The target is a periplasmic heavy metal sensor from unclassified Gemmatimonadota.

Target sequence: MKRFLFVMLLALVSPALAAQTPADTSGDAEAEQLRQQIRERWNARVRQDLNLSDDQAAKLQGTEQKFTQQRVELAQRQRTVNEALRGQLQPGVAANSDSVRRLMDARDRNRTALAEIERNENREVSGYLTPVQQARYQMMREQLRRRIQEIREQRRRRSEMMGPRRAPRRPREAKPPRRRP

Starting binder, the first template: EDDEEEAELAYDILQEVAKKLKEEDGGGLSDEDLLLLVYVFEFILDDPNFSKYMSKEIRDEFISLIKKILAK

Predicted complex (target, then binder):
């Protein structure tokens, strides 16, 4: 008796409304799957290369998740500060000196906080990795930082030579980058 | 740096990893390359402020590159 309700309910659905496609939702689900695959491969690789026990591997995964969250939150704060600073320094804007000073101080505090996150992570890791395991882990992290810096320098040299032939996203009233140490 | 430079950094990282995989045919991802992918995803692609600068075309390029990398 109730089996015919399934067929009739489908007939009530308008084909035009049922034809909605969540294409953007499909892309997000795919990106999430790739992110999980990358994280799982990294978890397996570091466990293998450092000869981690099951307990050490679980603790390291938790440590990385915790401090990645802190780094992401700090990066978001720093981007907010940098965006506000760029707003103060745009052509035609009368910059407020006190606001600029406070923003520069916040930027510097965030840089210090990043260094503290790294120290705290290393301290936590030392509680469950052997010194050899921790040293190898730190070497992987240092190699990553060095590699990223090399890529940034290569890009900077290309930018100085070429100009804006490539156009990642230019629809904004973009301003030239300003900050360099 | 600026958000545009972070998008270009992410693209250059993915291109270098893909080149290494072609050159080391059958070798797979190195520890450094895998950690670079983690960095790109967690610090660049997952950043909500970054999505303001990334067109759908650029995002689709990153996803395509990552698929190629993971397929090897």
């Amino acid at each position: 008796m109730k089996r015919f309700l399934f067929v009739m309910l489908l007939a009530l659905v308008s084909p035009a409304l049922a034809a909605q496609t969540p294409a953007d939702t499909s892309g997000d689900a795919e990106a999430e799957q790739l992110r999980q695959q990358i994280r799982e491969r990294w978890n397996a690789r570091v466990r293998q290369d450092l000869n981690l026990s099951d307990d050490q591997a679980a603790k390291l995964q938790g440590t990385e998740q915790k401090f990645t969250q802190q780094r992401v939150e700090l990066a978001q704060r720093q981007r907010t500060v940098n965006e506000a600073l760029r707003g103060q320094l745009q052509p035609g804007v009368a910059a407020n000196s006190d606001s600029v000073r406070r923003l520069m101080d916040a930027r510097d505090r965030n840089r210090t906080a990043l260094a503290e996150i790294e120290r705290n992570e290393n301290r936590e890791v030392s509680g469950y990795l052997t010194p050899v395991q921790q040293a190898r882990y730190q070497m992987m992290r240092e190699q990553l930082r060095r590699r990223i810096q090399e890529i940034r320098e290569q890009r900077r040299r290309r930018s100085e030579m070429m100009g804006p032939r490539r156009a990642p996203r230019r629809p904004r009233e973009a301003k030239p980058p300003r900050r360099r140490p | 740096e600026d958000d545009e430079e972070e998008a270009e950094l992410a693209y250059d990282i993915l291109q270098e990893v893909a080149k290494k995989l072609k050159e080391e045919d059958g070798g797979g991802l190195s520890d450094e390359d895998l950690l670079l992918l983690v960095y790109v995803f967690e610090f660049i692609l997952d950043d909500p402020n970054f999505s303001k600068y990334m067109s759908k075309e650029i995002r689709d390029e990153f996803i395509s590159l990552i698929k190629k990398i993971l397929a090897k």

Every structure and binding outcome here is computed, and none has been measured.

Q: What happens when the binder takes K52Y and L70E?

A: Predicted binding is greatly reduced, and the variant cannot be placed reliably. Binder L70 lies against target Q37, I38 and R41, while binder K52 has no lasting contact. Putting a charge beside I38 is the likelier problem, though the substitutions are not tested separately.

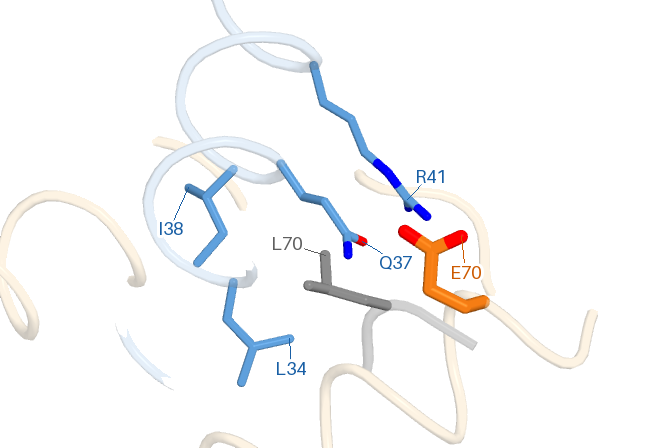
L70E overlaid on the template's pose near target L34, Q37, I38 and R41, with the old side chain gray, the new one orange and target residues blue. Only one of the repeated predictions is pictured each time, with dashes for its possible hydrogen bonds; the discussion ignores those that don't recur across predictions.

Q: How do L9Y and L35I fare?

A: The modelled interaction gets much weaker, with no dependable pose. Binder L9 normally rests against target I148, I151 and R152, and binder L35 against target W42 and L144. A bulky ring or a branch near the backbone could each disturb these largely hydrophobic contacts.

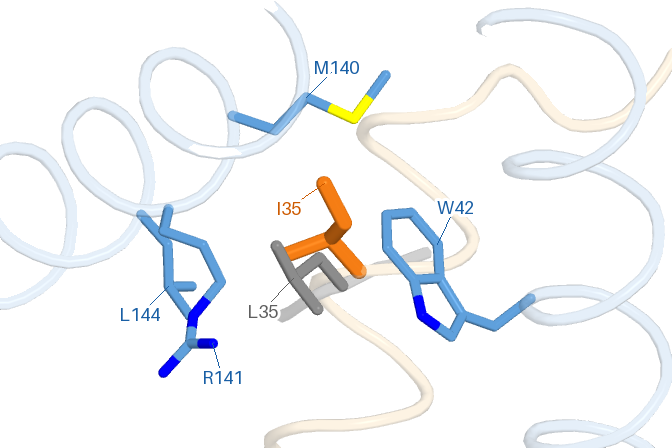
L35I overlaid on the template's pose beside target W42, M140, R141 and L144.

Q: What about E4A with L35V?

A: The predicted effect is strongly negative, again without a convincing pose. Binder E4 has no stable partner, so suspicion falls on valine, which is shorter than leucine and, like isoleucine, branches early. It may fit poorly against target W42 and L144.

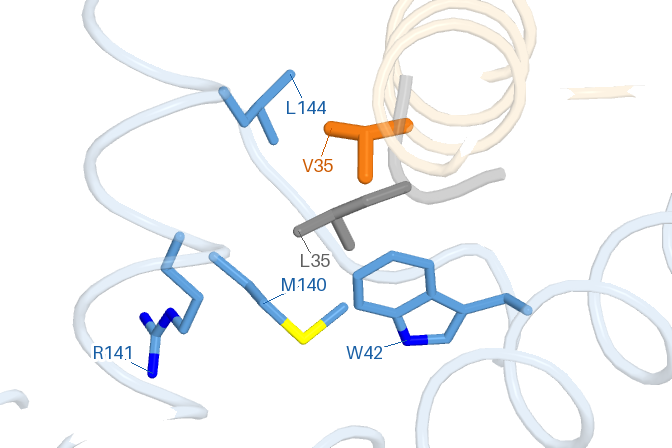
L35V with target W42, M140, R141 and L144.

Q: What comes of E16Q and L35Q?

A: Predicted binding is improved, and both substitutions enter the template. Binder Q16 trades a salt bridge to target R147 for hydrogen bonds to R147 and Q154, staying against I151. Binder Q35 keeps target W42 and L144 and also reaches M140, perhaps because it is long and flexible. The pose shifts, and neither substitution can be credited alone.

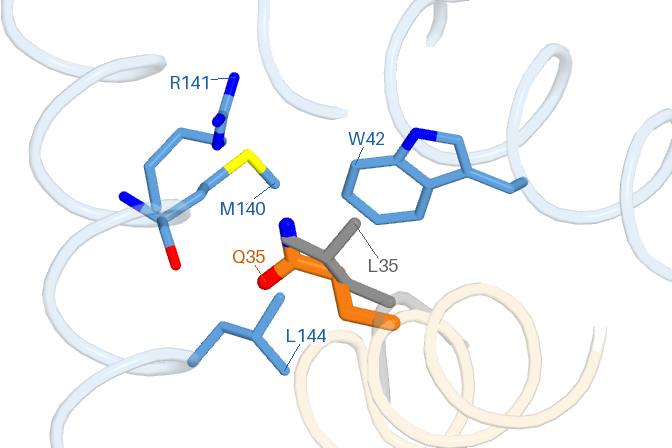
L35Q among target W42, M140, R141 and L144.

Q: How does the binder respond to Q35Y, N49S and K56E?

A: This variant is predicted to bind far more weakly. Binder Y35 hydrogen-bonds to target R141 but loses M140, S49 hydrogen-bonds to target R79, and E56 gives up the lysine's contact with target D24. The pose moves, possibly to accommodate the rigid ring, and the new bonds evidently do not compensate.

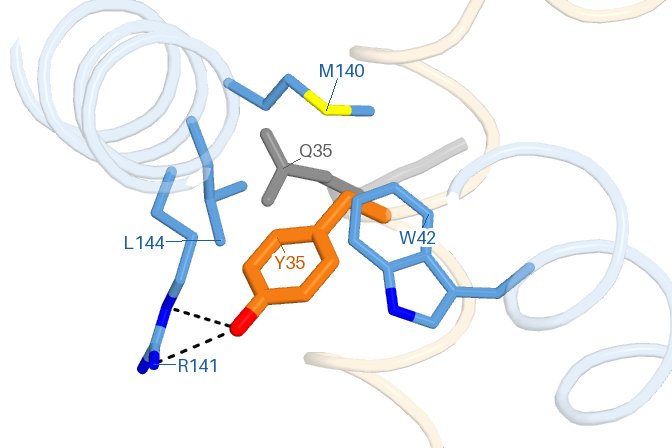
Q35Y beside target W42, M140, R141 and L144.

Q: What is the effect of E32F, E42L and S55N?

A: They are computed to be highly unfavorable, and no reliable pose emerges. Binder E32 and E42 form salt bridges with target R147 and R39 respectively, while binder S55 has no regular contact. Hydrophobic replacements cannot pair with these arginines, which plausibly explains the loss.

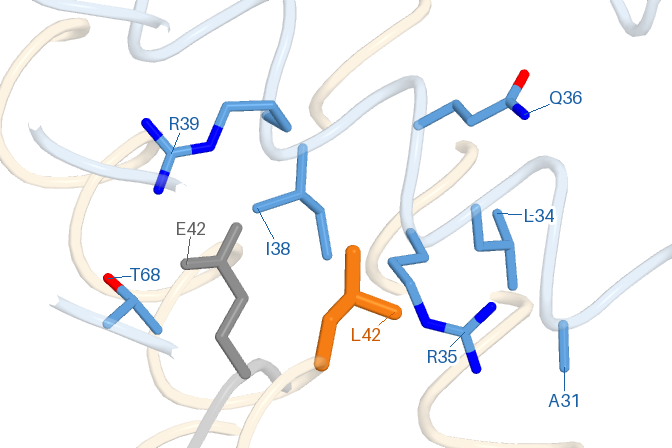
E42L overlaid on the template's pose near target A31, R35, I38, R39 and T68.

Q: What do L36V, V38Y and Y53F do?

A: Predicted binding drops sharply. Binder V36 loses target L144 and only grazes R147, Y38 keeps target I38 but loses W42, and F53 merely brushes target R172. The pose shifts, suggesting that a shorter side chain at 36, a ring at 38, or both spoil the fit of the binder's second helix.

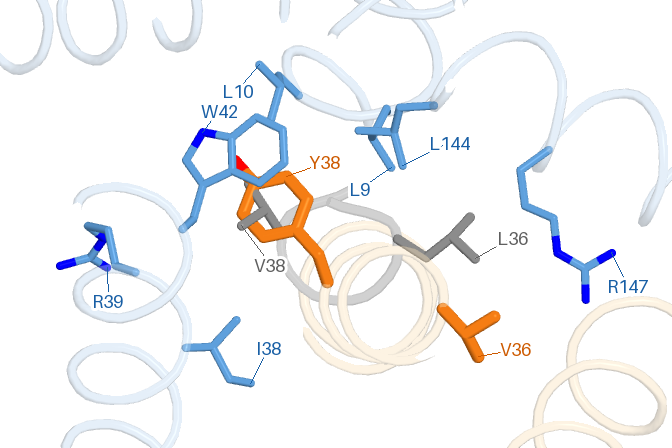
V38Y and L36V near target I38, R39, W42, L144 and R147.

Q: And L9K, V38A and I58M?

A: The modelled interaction weakens greatly. Binder K9 loses target I151 and brings a positive charge close to R152. Binder A38 loses target W42 and scarcely reaches I38, while position 58 stays out of contact. Charge repulsion and lost packing may both contribute.

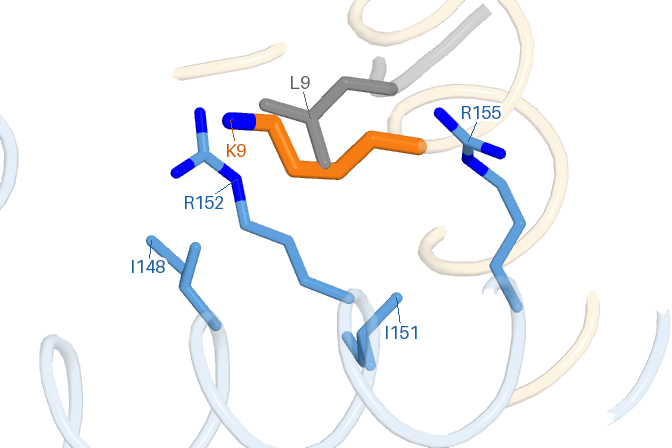
L9K beside target I148, I151, R152 and R155.

Q: How does the pairing of F41A and N49D turn out?

A: The predicted effect is positive, and this variant becomes the template. Binder A41 gives up target L34 but keeps R35 and I38, while D49 sits at the fringe of oppositely charged target R79. Binder L45 now meets target R35, including through a backbone hydrogen bond, and binder E42 reaches target T68. Removing the ring may let this helix settle closer, though the acid could also help.

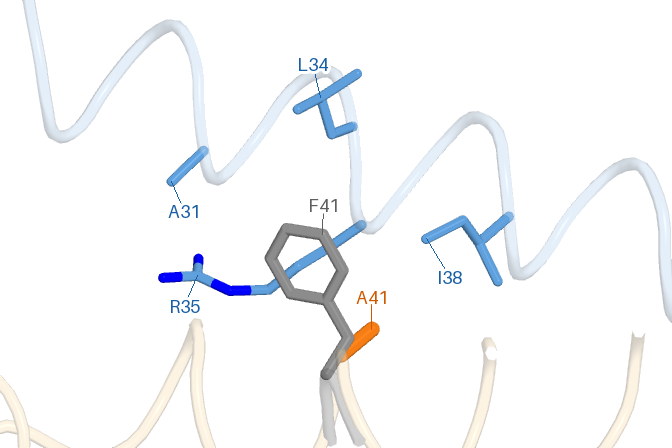
F41A with target A31, L34, R35 and I38.

Q: What follows from D3E and Q16E?

A: Predicted binding is reduced. Binder E3 loses the salt bridge to target R79 yet remains near negatively charged E83. Binder E16 regains its salt bridge to target R147 at the expense of the hydrogen bond to Q154. This fits a preference for glutamine at 16, but position 3 could equally be responsible.

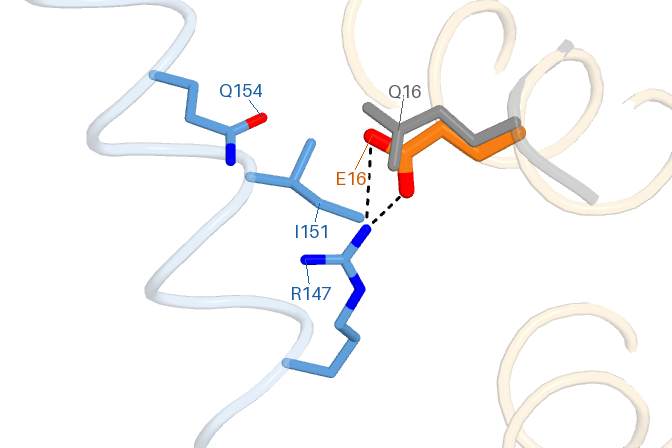
Q16E beside target R147, I151 and Q154.

Q: Where do F43H and K67P lead?

A: The variant is predicted to bind much more weakly. Binder H43 loses the hydrophobic contact with target V72. Binder P67 keeps target L34 but cannot form the salt bridge to E30, and proline may also distort the binder's fourth helix.

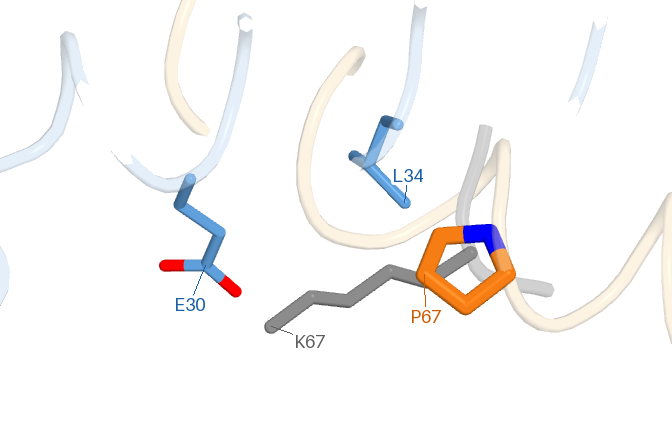
K67P near target E30 and L34.

Q: What results from D3P, L37M and V38L?

A: This variant is predicted to bind more tightly, and all three substitutions join the template. Binder P3 leans against target R79, giving up a salt bridge but removing the like charge near E83. Binder M37 keeps target I38, and L38 adds target R39 to I38 and W42. The pose shifts, and leucine may fill this site better than valine, although its share of the gain is unknown.

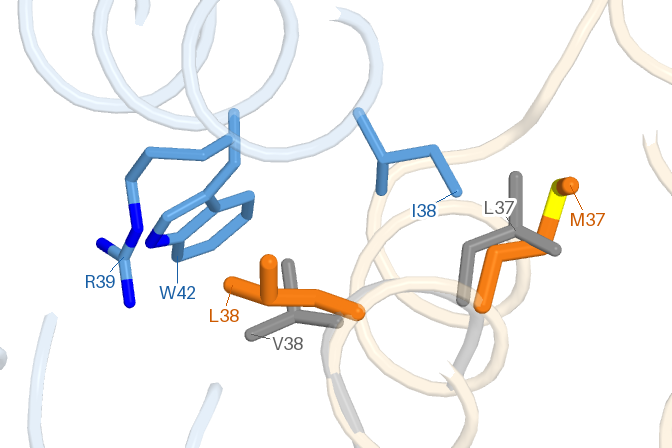
V38L and L37M with target I38, R39 and W42.

Q: How do Y39D and I58V perform?

A: They are computed to be very unfavorable, leaving no trustworthy pose. Binder Y39 covers target I148 and hydrogen-bonds to R152, whereas binder I58 has no persistent contact. A short, charged aspartate is probably a poor substitute for the ring against I148.

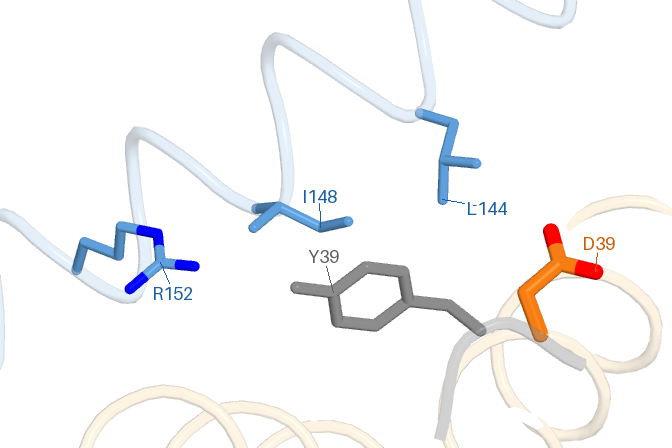
Y39D overlaid on the template's pose near target L144, I148 and R152.

Q: What changes with L36Y and D60N?

A: The modelled interaction gets weaker. Binder Y36 retains target L144 and I148 but loses R147, and position 60 remains uninvolved. As the pose shifts, binder D12 loses its salt bridge to target R158 and binder Q16 leaves target I151, so the larger ring may be displacing the binder's first helix.

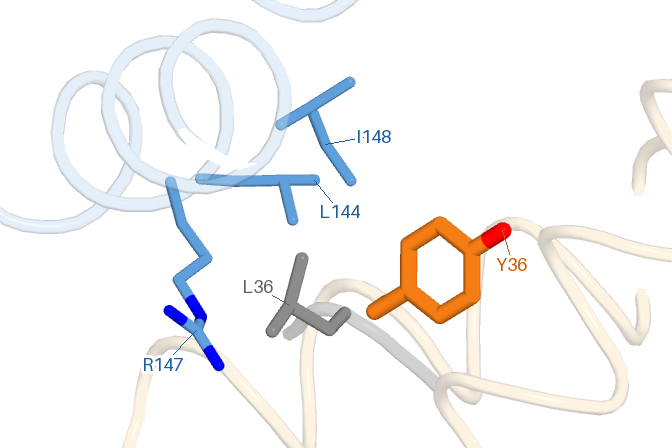
L36Y beside target L144, R147 and I148.

Q: What do F43Y and I63L bring?

A: Predicted binding is essentially unchanged, so the template stays. Binder Y43 adds target T68 and R71 to V72, while L63 loses target G27 but keeps E30, A31 and L34. Both positions seem to tolerate a close chemical relative.

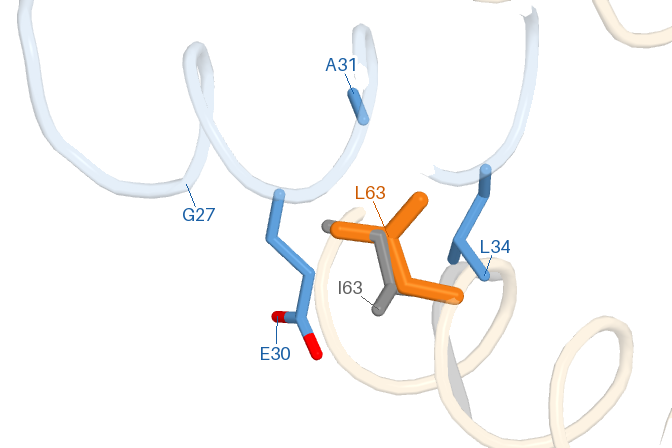
I63L with target G27, E30, A31 and L34.

Q: What about Y39F with F50V?

A: The predicted effect is about neutral, and neither is kept. Binder F39 still covers target I148 without the hydrogen bond to R152, and position 50 only skims target R79 either way. The ring at 39 appears to matter more than its hydroxyl.

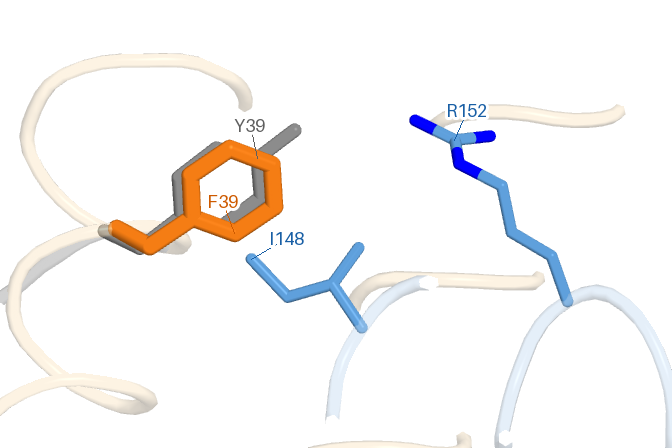
Y39F beside target I148 and R152.

Q: Which design comes out on top?

A: The template carrying D3P, E16Q, L35Q, L37M, V38L, F41A and N49D is predicted to bind far more tightly than the start. In its model, binder D49 forms a salt bridge with target R79.

Final sequence: EDPEEEAELAYDILQQVAKKLKEEDGGGLSDEDLQLMLYVAEFILDDPDFSKYMSKEIRDEFISLIKKILAK

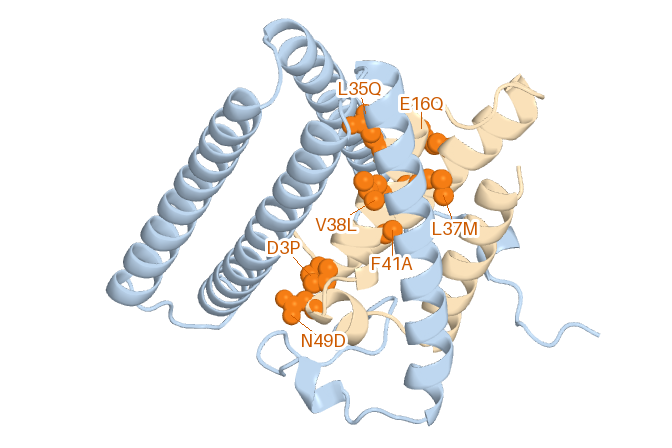
The whole final complex, with the target pale blue, the binder pale orange and side chains that differ from the start as orange spheres.

Q: What does this target want from a binder?

A: The predictions favor closely fitted, mostly hydrophobic side chains against target I38, W42, L144, I148 and I151. On the binder, that means leucine at 9, 36 and 38, methionine or leucine at 37, and tyrosine or phenylalanine at 39 and 43. They also favor glutamine at 16 and 35, a small residue at 41 and proline at 3, although each arrived with other substitutions.

Around this core, the models pair binder acids at 12, 32, 42 and 49 with target arginines, and binder K67 with target E30. On the binder, they argue against early branching at 35, tyrosine at 35, 36 or 38, and shortened side chains at 36 or 38. Charges at 9, 39 or 70, hydrophobic replacements for the acids at 32 and 42, and proline at 67 also look best avoided.